# An antibody Fv against an ACT domain-containing protein

The starting design is an antibody Fv that lays its long CDR-H3 along a strand of its target, an ACT domain-containing protein from Bacillaceae. All structures and binding outcomes here are computational predictions, and none comes from an assay.

Target: MPAHPNTAKVEISDANGSLELIGISIGGGKIEITELNGFELRLRGNHPAILVVHNDRYGTIAAVANVLAKFAINIGHMEVARKDVGQEALMTIEVDQNIDPAVLSELETLPNIIQVTQIAE

Starting design: VH: QVQLVQSGAEVKKPGSSVKVSCKASGGNSKIGNIGWVRQAPGQGLEWVGSVNANYGTTNYARKFQGRVTITADKSSNIAYMELTSLRFEDTAVYYCARQYLWITLGEGPQPHLVLAVWGQGTTVTVSS VL: QSALTQPPSASGSPGQSVTISCTGTYNDVGYKLIVSWYQQHAGKVPKLMIFENSNRTSGVPDRFSGSKSGNTASLTVSGLQAEDEADYYCSSAEGGEIIMVFGGGTKLTVL

Here is the predicted structure of the unmutated complex.
């Protein structure tokens, strides 16, 4: 079977096409997000999360973790996905609380960070 | 902390163009994603558009499509907003701000934009 | 069309509570109203106070609270102080696009 039953494509885009999410319906009006801009992920919205699109460079994960630690934000789970070697990668970080925009601002200014997106419950 | 410093006030004639700059400074500053908001005298806030400095992609409010160009130069950490074919009603304070995307899940993903860290504003006056 | 409607003014005496409404007109069945609130003192730059309906930014007193019911978001300022006199704007996305719209603003006067 080439497609998952109950698959739905949900696009959040502007005229220039900057963000595409793909989700599957898991019943009861709930969605699991399985793809962001071509990156594979699994995100159900049970916990707040941060999505970090970044260049695949040394030290980027550590830099992000250091900012979160500075603001006393615990990381519950972290995954990294990559499109191609040496290209863009996606860091998915589950956290204990919604993130203040000041923290997102500091994350976005780190070297090699392209985009930071807050996923809220 | 990142600060946004904008270019100085401008007086322009109708039909001309204006280009306002917005420079990130302070700390390990990087321009990032910048949204532009204007406020005519005695009026409310109006979002003009935005740029992602890393991709160069832009979003413009429908009202400004065709008249606005928003750009960013990563090497200098400066974003620009250029508005052409100026009219008297374009007289306003133009702000830049760091723009962030939030997605709220629930029954389906919904985006919303948040503006934090605002520049000081640039007054543009269009007069004969 | 996809406007956010705010009352043009609101007022209260020191120590009282004031609620400012923000009503969306977008009626797509699948669309939820999600707002942020900005405070602007006269002659100053706007400041983000509330994001995602109810989350206060760092440094915002807990007497500022946000809520939402249906297609109306509310900003409540309790224990009103003279320094709360400002213009307040709500904002949201439009129709699932990555754009921003603002309400017309509410001038809060402290009597």
């Amino acid at each position: 079977m080439p497609a998952h039953p109950n698959t739905a494509k949900v696009e959040i885009s502007d005229a220039n096409g900057s963000l595409e999410l793909i989700g599957i319906s898991i019943g009861g009006g709930k969605i699991e997000i399985t793809e962001l801009n071509g990156f594979e992920l699994r995100l159900r919205g049970n916990h707040p999360a941060i999505l970090v699109v970044h260049n695949d460079r040394y030290g980027t994960i550590a830099a992000v973790a250091n900012v979160l630690a500075k603001f006393a934000i615990n990381i519950g789970h972290m995954e990294v996905a990559r499109k191609d070697v040496g290209q863009e990668a996606l860091m998915t970080i589950e956290v204990d609380q919604n993130i203040d925009p000041a923290v997102l601002s500091e994350l976005e200014t780190l070297p090699n960070i392209i985009q930071v997106t807050q996923i809220a419950e | 902390q990142v600060q946004l410093v904008q270019s100085g006030a401008e007086v322009k004639k109708p039909g001309s163009s204006v280009k306002v700059s917005c420079k990130a400074s302070g700390g390990n500053s990087k321009i990032g994603n910048i949204g532009w908001v204007r406020q005519a005298p005695g009026q409310g806030l109006e979002w003009v558009g935005s740029v992602n400095a890393n991709y160069g992609t832009t979003n413009y409010a429908r009202k400004f499509q065709g008249r606005v160009t928003i750009t960013a130069d990563k090497s200098s950490n400066i974003a620009y907003m250029e508005l052409t074919s100026l009219r008297f009603e374009d007289t306003a304070v133009y702000y830049c701000a760091r723009q962030y995307l939030w997605i709220t899940l629930g029954e389906g993903p919904q985006p919303h934009l948040v503006l934090a860290v605002w520049g000081q504003g640039t007054t543009v006056t269009v007069s004969s | 069309q996809s406007a956010l409607t705010q009352p043009p003014s609101a007022s209260g005496s020191p120590g009282q509570s004031v609620t400012i409404s923000c009503t969306g007109t977008y009626n797509d069945v699948g669309y939820k109203l999600i707002v942020s609130w900005y405070q602007q003192h006269a002659g100053k730059v706007p400041k983000l106070m509330i994001f995602e309906n109810s989350n206060r930014t760092s440094g915002v007193p807990d007497r500022f609270s946000g809520s939402k019911s249906g297609n109306t978001a509310s900003l409540t300022v309790s224990g009103l102080q003279a320094e709360d006199e400002a213009d307040y704007y709500c904002s949201s996305a439009e129709g699932g696009e990555i754009i921003m719209v603002f309400g017309g603003g509410t001038k809060l006067t402290v009597l």

Antibody residues carry H: or L: for the heavy or light chain and are numbered sequentially along each. Unprefixed residues belong to the target.

CDR-H3 pairs its backbone with Gln118 and Ala120, while its side chains cover nonpolar strand residues and the helix running through Pro101 and Glu108. CDR-H1 meets the end of that helix, CDR-H2 lies by Ile114, and the light chain sits around Asp100. Each trial edits the baseline, the best design up to that point.

## Around the helix and the paired strand

Trial 1 makes H:p.Asn28Ser in CDR-H1, where the asparagine only grazes Thr109. The edit is predicted to be neutral. Serine rests against Thr109, suggesting that either small polar residue suits this spot, and the baseline stays.

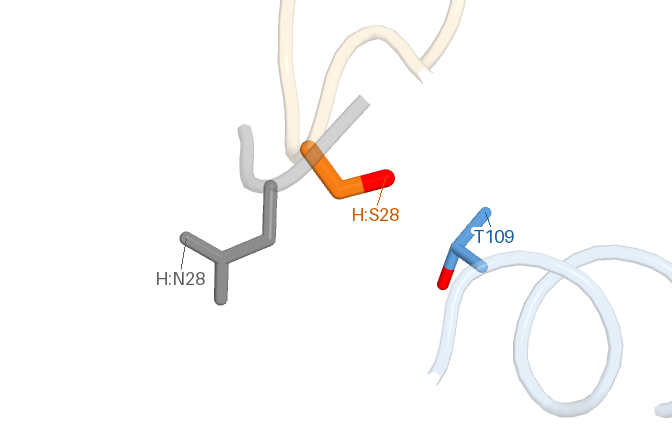
H:p.Asn28Ser beside Thr109, with the old side chain gray, the new one orange and target residues blue. The close-ups each come from a single predicted structure, whose polar contacts are dashed; some don't hold up in repeat predictions, and the text doesn't count them.

In trial 2, L:p.Ser58Pro replaces a CDR-L2 serine whose backbone hydrogen-bonds to Asp100. The variant is a far poorer predicted binder, with no reliable placement on the target. Proline lacks an amide hydrogen and restricts the backbone, so it probably cannot preserve that bond.

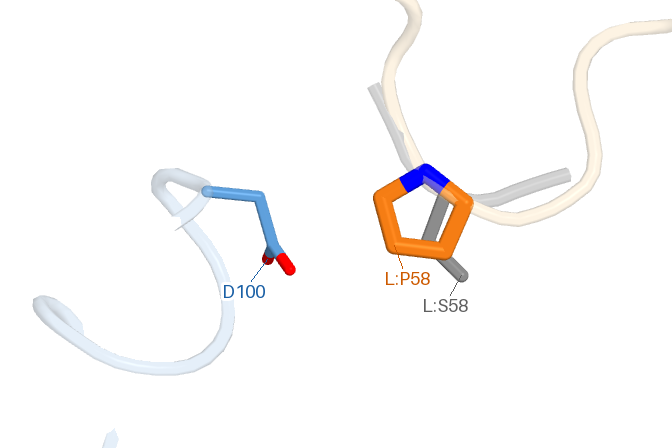
H-to-L differences aside, this close-up shows L:p.Ser58Pro with Asp100.

Trial 3 introduces H:p.Thr104Val in CDR-H3, at a residue that brushes Ala120 and Glu121. This is predicted to be deleterious, and the complex becomes uncertain. Valine has nearly threonine's shape, so the hydroxyl may matter, though the faint contacts do not show why.

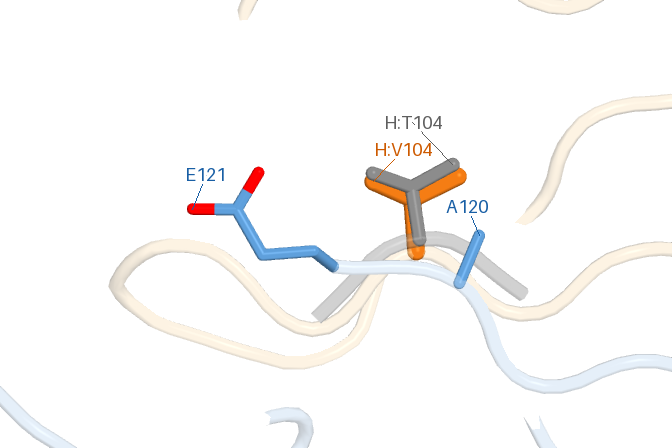
H:p.Thr104Val near Ala120 and Glu121.

## CDR-H3 and the neighboring loops

Trial 4 combines H:p.Arg98Tyr, H:p.Pro111Phe and H:p.Val114Tyr in CDR-H3. The arginine forms a salt bridge with Glu108, the proline touches Ile12, and the valine touches Pro101. Together the edits are predicted to be strongly deleterious, leaving no dependable model. The aromatic rings may crowd the loop, but no single edit can be blamed.

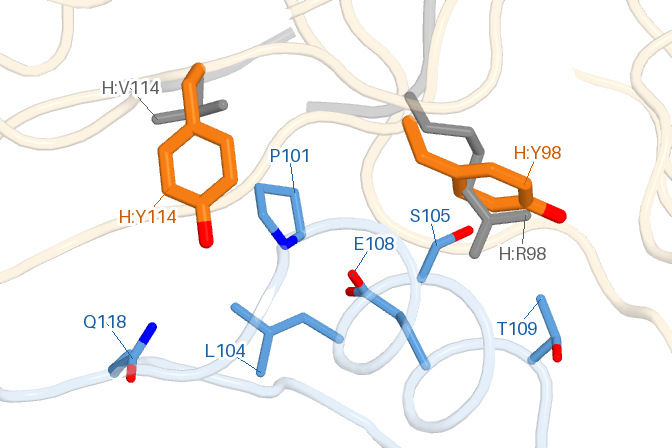
H:p.Arg98Tyr and H:p.Val114Tyr by Pro101, Ser105 and Glu108.

Trial 5 brings together H:p.Lys30Val, H:p.Gly108Arg and H:p.Pro109Glu. The CDR-H1 lysine hydrogen-bonds to the backbones of Glu108, Leu110 and Ile113 and touches Thr109. In CDR-H3, the glycine skims Ile31 and the proline lies against Val10 and Leu21. A much poorer predicted binder results, and its position is unresolved. Valine cannot supply lysine's side-chain bonds, and the new charges would face a nonpolar patch. Either could contribute.

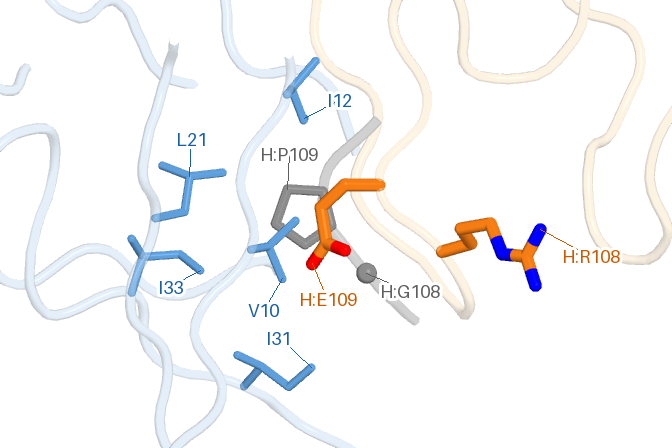
H:p.Pro109Glu and H:p.Gly108Arg near Val10, Leu21 and Ile31.

The edit in trial 6 is L:p.Asn55Lys, at a CDR-L2 residue in marginal contact with Asn98. It is predicted to be strongly deleterious, and no trustworthy arrangement emerges. A long, charged side chain may fit badly here, but so light a contact does not explain so large an effect.

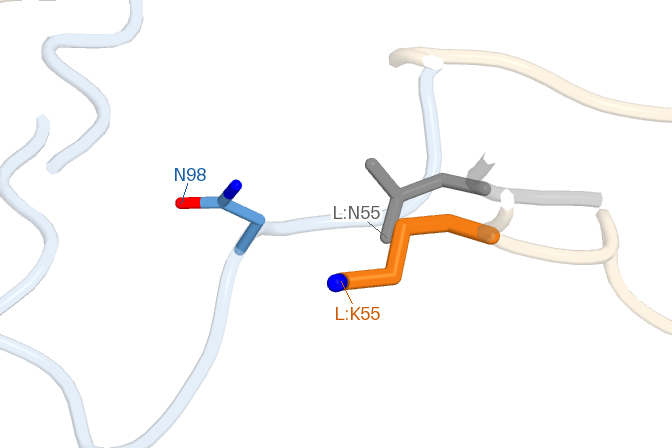
L:p.Asn55Lys next to Asn98.

Trial 7 joins H:p.Thr58Tyr and H:p.Asn59Asp in CDR-H2 with H:p.Arg98Asn. The threonine lightly meets Asp14 and Asn16, the asparagine contacts Asp14, and the arginine pairs with Glu108. The combination is a poorer predicted binder whose placement is in doubt. Repulsion between the new aspartate and Asp14 is plausible, though the effects cannot be separated.

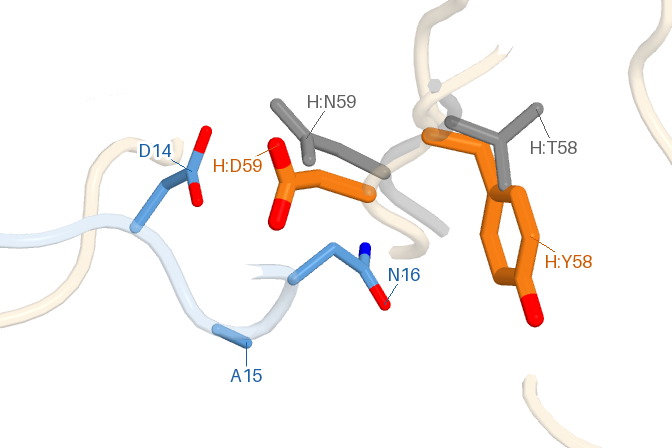
H:p.Asn59Asp and H:p.Thr58Tyr by Asp14, Ala15 and Asn16.

## Facing Ile114 and Glu108

In trial 8, H:p.Tyr55Leu removes a CDR-H2 tyrosine that hydrogen-bonds to Glu88 and leans on Ile114. The prediction is deleterious, with no settled binding geometry. Leucine keeps nonpolar character but has neither ring nor hydroxyl, and this site may need both.

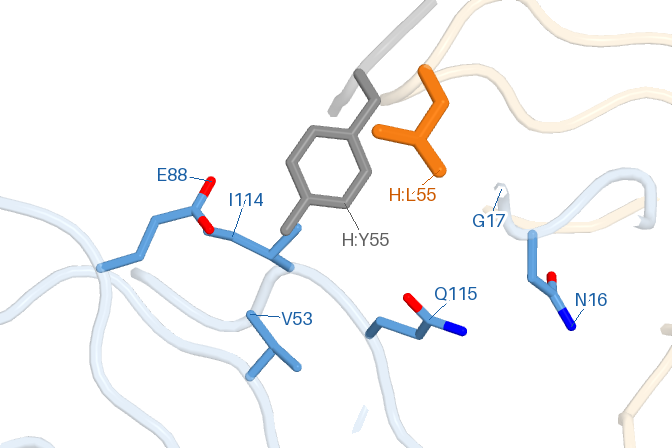
H:p.Tyr55Leu with Glu88, Ile114 and Gln115.

Trial 9 tests H:p.Arg98Ile alone, giving up the salt bridge to Glu108. It yields a poorer predicted binder that cannot be placed with confidence. The likely difficulty is that isoleucine offers no polar group to this polar face of the helix.

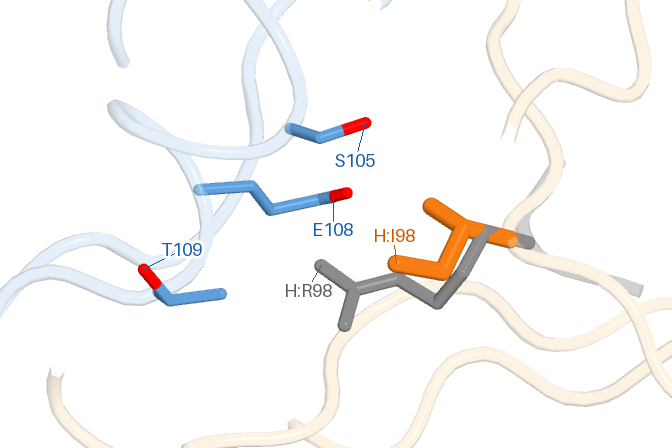
H:p.Arg98Ile facing Ser105, Glu108 and Thr109.

Trial 10 makes H:p.Asn54Glu in CDR-H2, where the asparagine touches Ile114 and hydrogen-bonds to its backbone. This edit is predicted to be deleterious. Glutamate still touches Ile114, but the bond disappears, as does the contact between H:Leu101 and Leu19. Asparagine's amide can donate a hydrogen bond and a carboxylate cannot, which may account for the loss. The starting design remains the baseline.

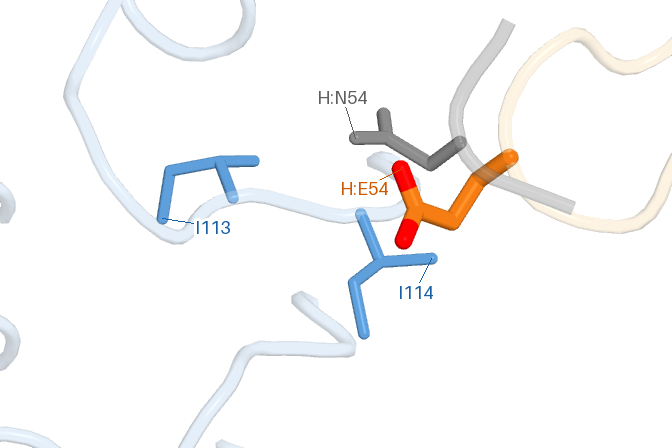
H:p.Asn54Glu beside Ile113 and Ile114.

## The helix face at Ser105

Trial 11 introduces H:p.Tyr100His in CDR-H3. The tyrosine covers Leu104, Ser105 and Glu108 and hydrogen-bonds to Ser105. The edit is predicted to be beneficial and enters the baseline. Histidine stays against Leu104 and Ser105 while bonding to Glu108 and the backbone of Pro101. Elsewhere, H:Trp102 reaches Asn98 and H:Asn33 loses a bond to Glu108. A smaller ring with two nitrogens seems better matched to this partly polar surface.

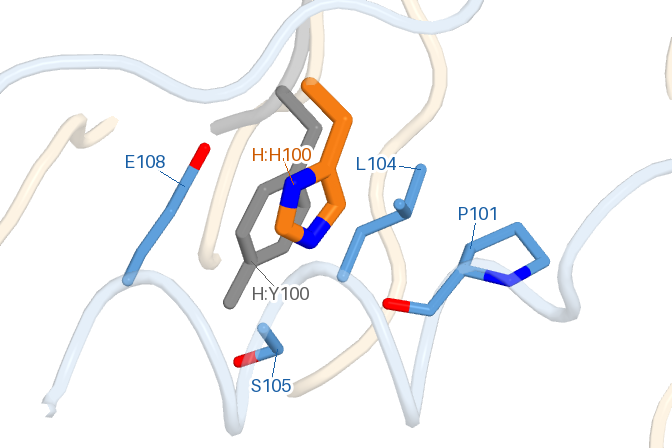
H:p.Tyr100His against Pro101, Leu104, Ser105 and Glu108.

With that histidine in place, trial 12 makes H:p.Arg98Thr, again removing the salt bridge to Glu108. The result is a far better predicted binder and becomes the baseline. Threonine nestles against Ser105 and hydrogen-bonds to it. The heavy chain's N-terminus also engages, with H:Gln1 touching Phe71 and H:Val2 touching Ser105 and bonding through its backbone to Glu106. H:Lys30 loses its bond to Leu110, and H:His100 its bond to Glu108.

A short side chain with a hydroxyl may let the helix settle closer while keeping a polar partner. Isoleucine lacks that hydroxyl, and tyrosine and asparagine were tried only alongside other edits. All three also preceded H:His100, so threonine's advantage may depend on that neighbor.

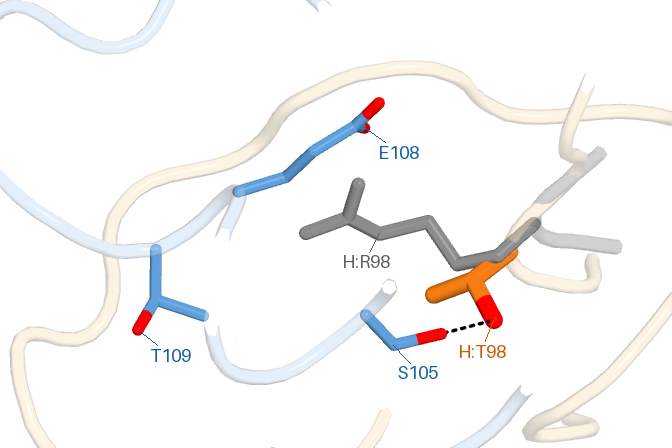
H:p.Arg98Thr facing Ser105, Glu108 and Thr109.

## The loop at Asp100 and the nonpolar strands

Trial 13 makes L:p.Thr57Pro in CDR-L2, where the threonine rests on Asp100. Its predicted effect is neutral, and it is not kept. Proline makes only glancing contact with Asp100. H:Asn54 gains a bond to the Ile113 backbone and L:Ile98 reaches Asp14, while H:Thr58 and H:Asn59 let go of Asn16 and Asp14, respectively. These shifts may cancel out.

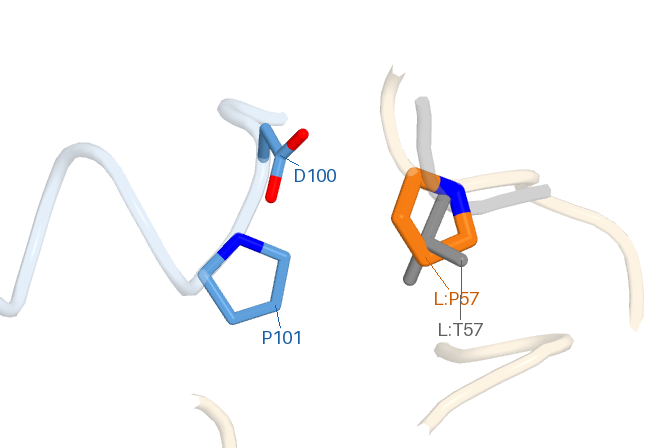
L:p.Thr57Pro near Asp100 and Pro101.

Trial 14 combines H:p.Thr57Ser, H:p.Trp102Phe and H:p.Pro109Leu. The CDR-H2 threonine contacts Asn16. In CDR-H3, the tryptophan spans Asn98, Pro101, Leu104, Gln118 and Ala120, and the proline meets Val10 and Leu21. The set is predicted to be beneficial and is carried forward.

Serine only brushes the loop around Asn16, and phenylalanine retains Pro101, Leu104 and Gln118. Leucine keeps proline's partners and adds Ile31 and Ile33. H:His100 now touches Pro101 and L:Phe51 touches Asn98, while H:Thr58 and H:Asn59 lose their links to Asn16 and Asp14. Fuller coverage of the nonpolar patch is a plausible reason, but no edit can be credited alone.

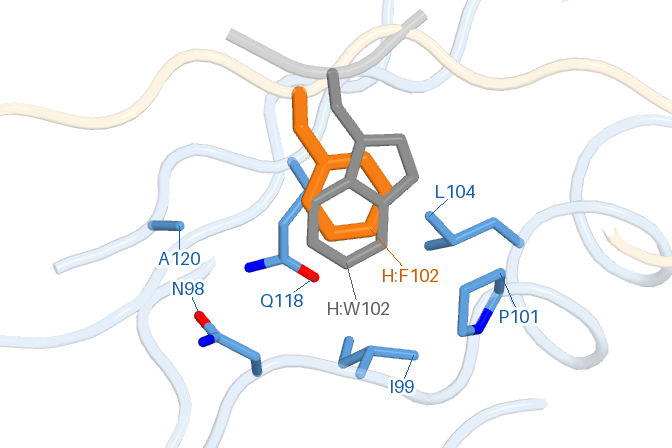
H:p.Trp102Phe among Pro101, Leu104 and Gln118.

In trial 15, L:p.Glu52Pro replaces a CDR-L2 glutamate lying against Ala120. The edit is predicted to be neutral, leaving the baseline unchanged. Proline's backbone bonds to Asn98, while L:Asn55 loses its own bond there. H:Leu109 trades Ile33 for Glu11 and Ile12, and H:Leu105 loses its backbone pairing with Ala120. The gains and losses appear to balance.

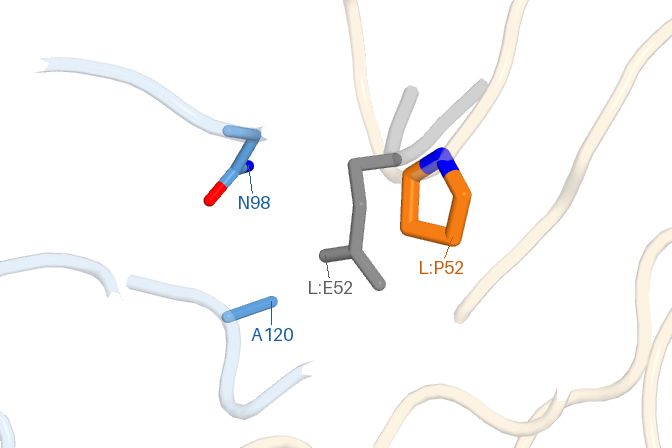
L:p.Glu52Pro with Asn98 and Ala120.

## The interface as a whole

The best design is the baseline from trial 14, carrying H:p.Thr57Ser, H:p.Arg98Thr, H:p.Tyr100His, H:p.Trp102Phe and H:p.Pro109Leu. It is a far better predicted binder than the starting design, with a confidently modelled interface.

Final design: VH: QVQLVQSGAEVKKPGSSVKVSCKASGGNSKIGNIGWVRQAPGQGLEWVGSVNANYGSTNYARKFQGRVTITADKSSNIAYMELTSLRFEDTAVYYCATQHLFITLGEGLQPHLVLAVWGQGTTVTVSS VL: QSALTQPPSASGSPGQSVTISCTGTYNDVGYKLIVSWYQQHAGKVPKLMIFENSNRTSGVPDRFSGSKSGNTASLTVSGLQAEDEADYYCSSAEGGEIIMVFGGGTKLTVL

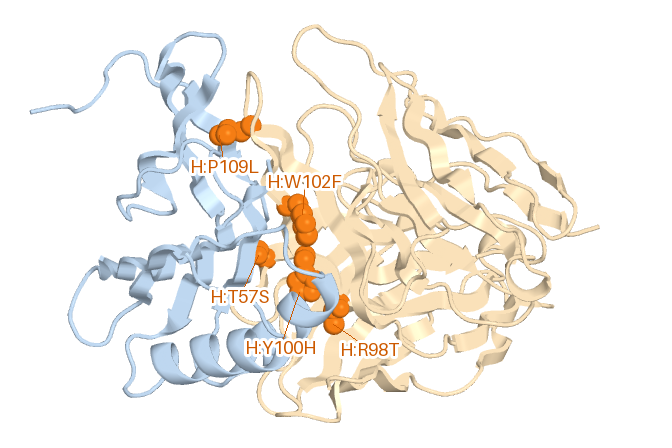
The whole final complex, with the target pale blue, the binder pale orange and side chains that differ from the start as orange spheres.

The predictions favor a CDR-H3 that pairs with the backbone of Gln118 and Ala120 through H:Leu101, H:Ile103 and H:Leu105. Nonpolar side chains, including H:Leu109, cover Val10, Leu21, Ile31, Ile33 and Ile119. On the helix, H:Phe102 supplies a ring against Pro101 and Leu104, and the compact, polar H:Thr98 and H:His100 bond to Ser105, an arrangement preferred to the salt bridge with Glu108.

Around this core, the models favor hydrogen-bond donors: H:Lys30 at the helix end, H:Asn54 at the Ile114 backbone, H:Tyr55 at Glu88 and the L:Ser58 backbone at Asp100. They argue most strongly against proline at L:58 and lysine at L:55, and also against glutamate at H:54 and purely nonpolar replacements at H:55, H:98 and H:104. Added bulk or charge in CDR-H3 deserves caution, although that evidence comes only from combined edits.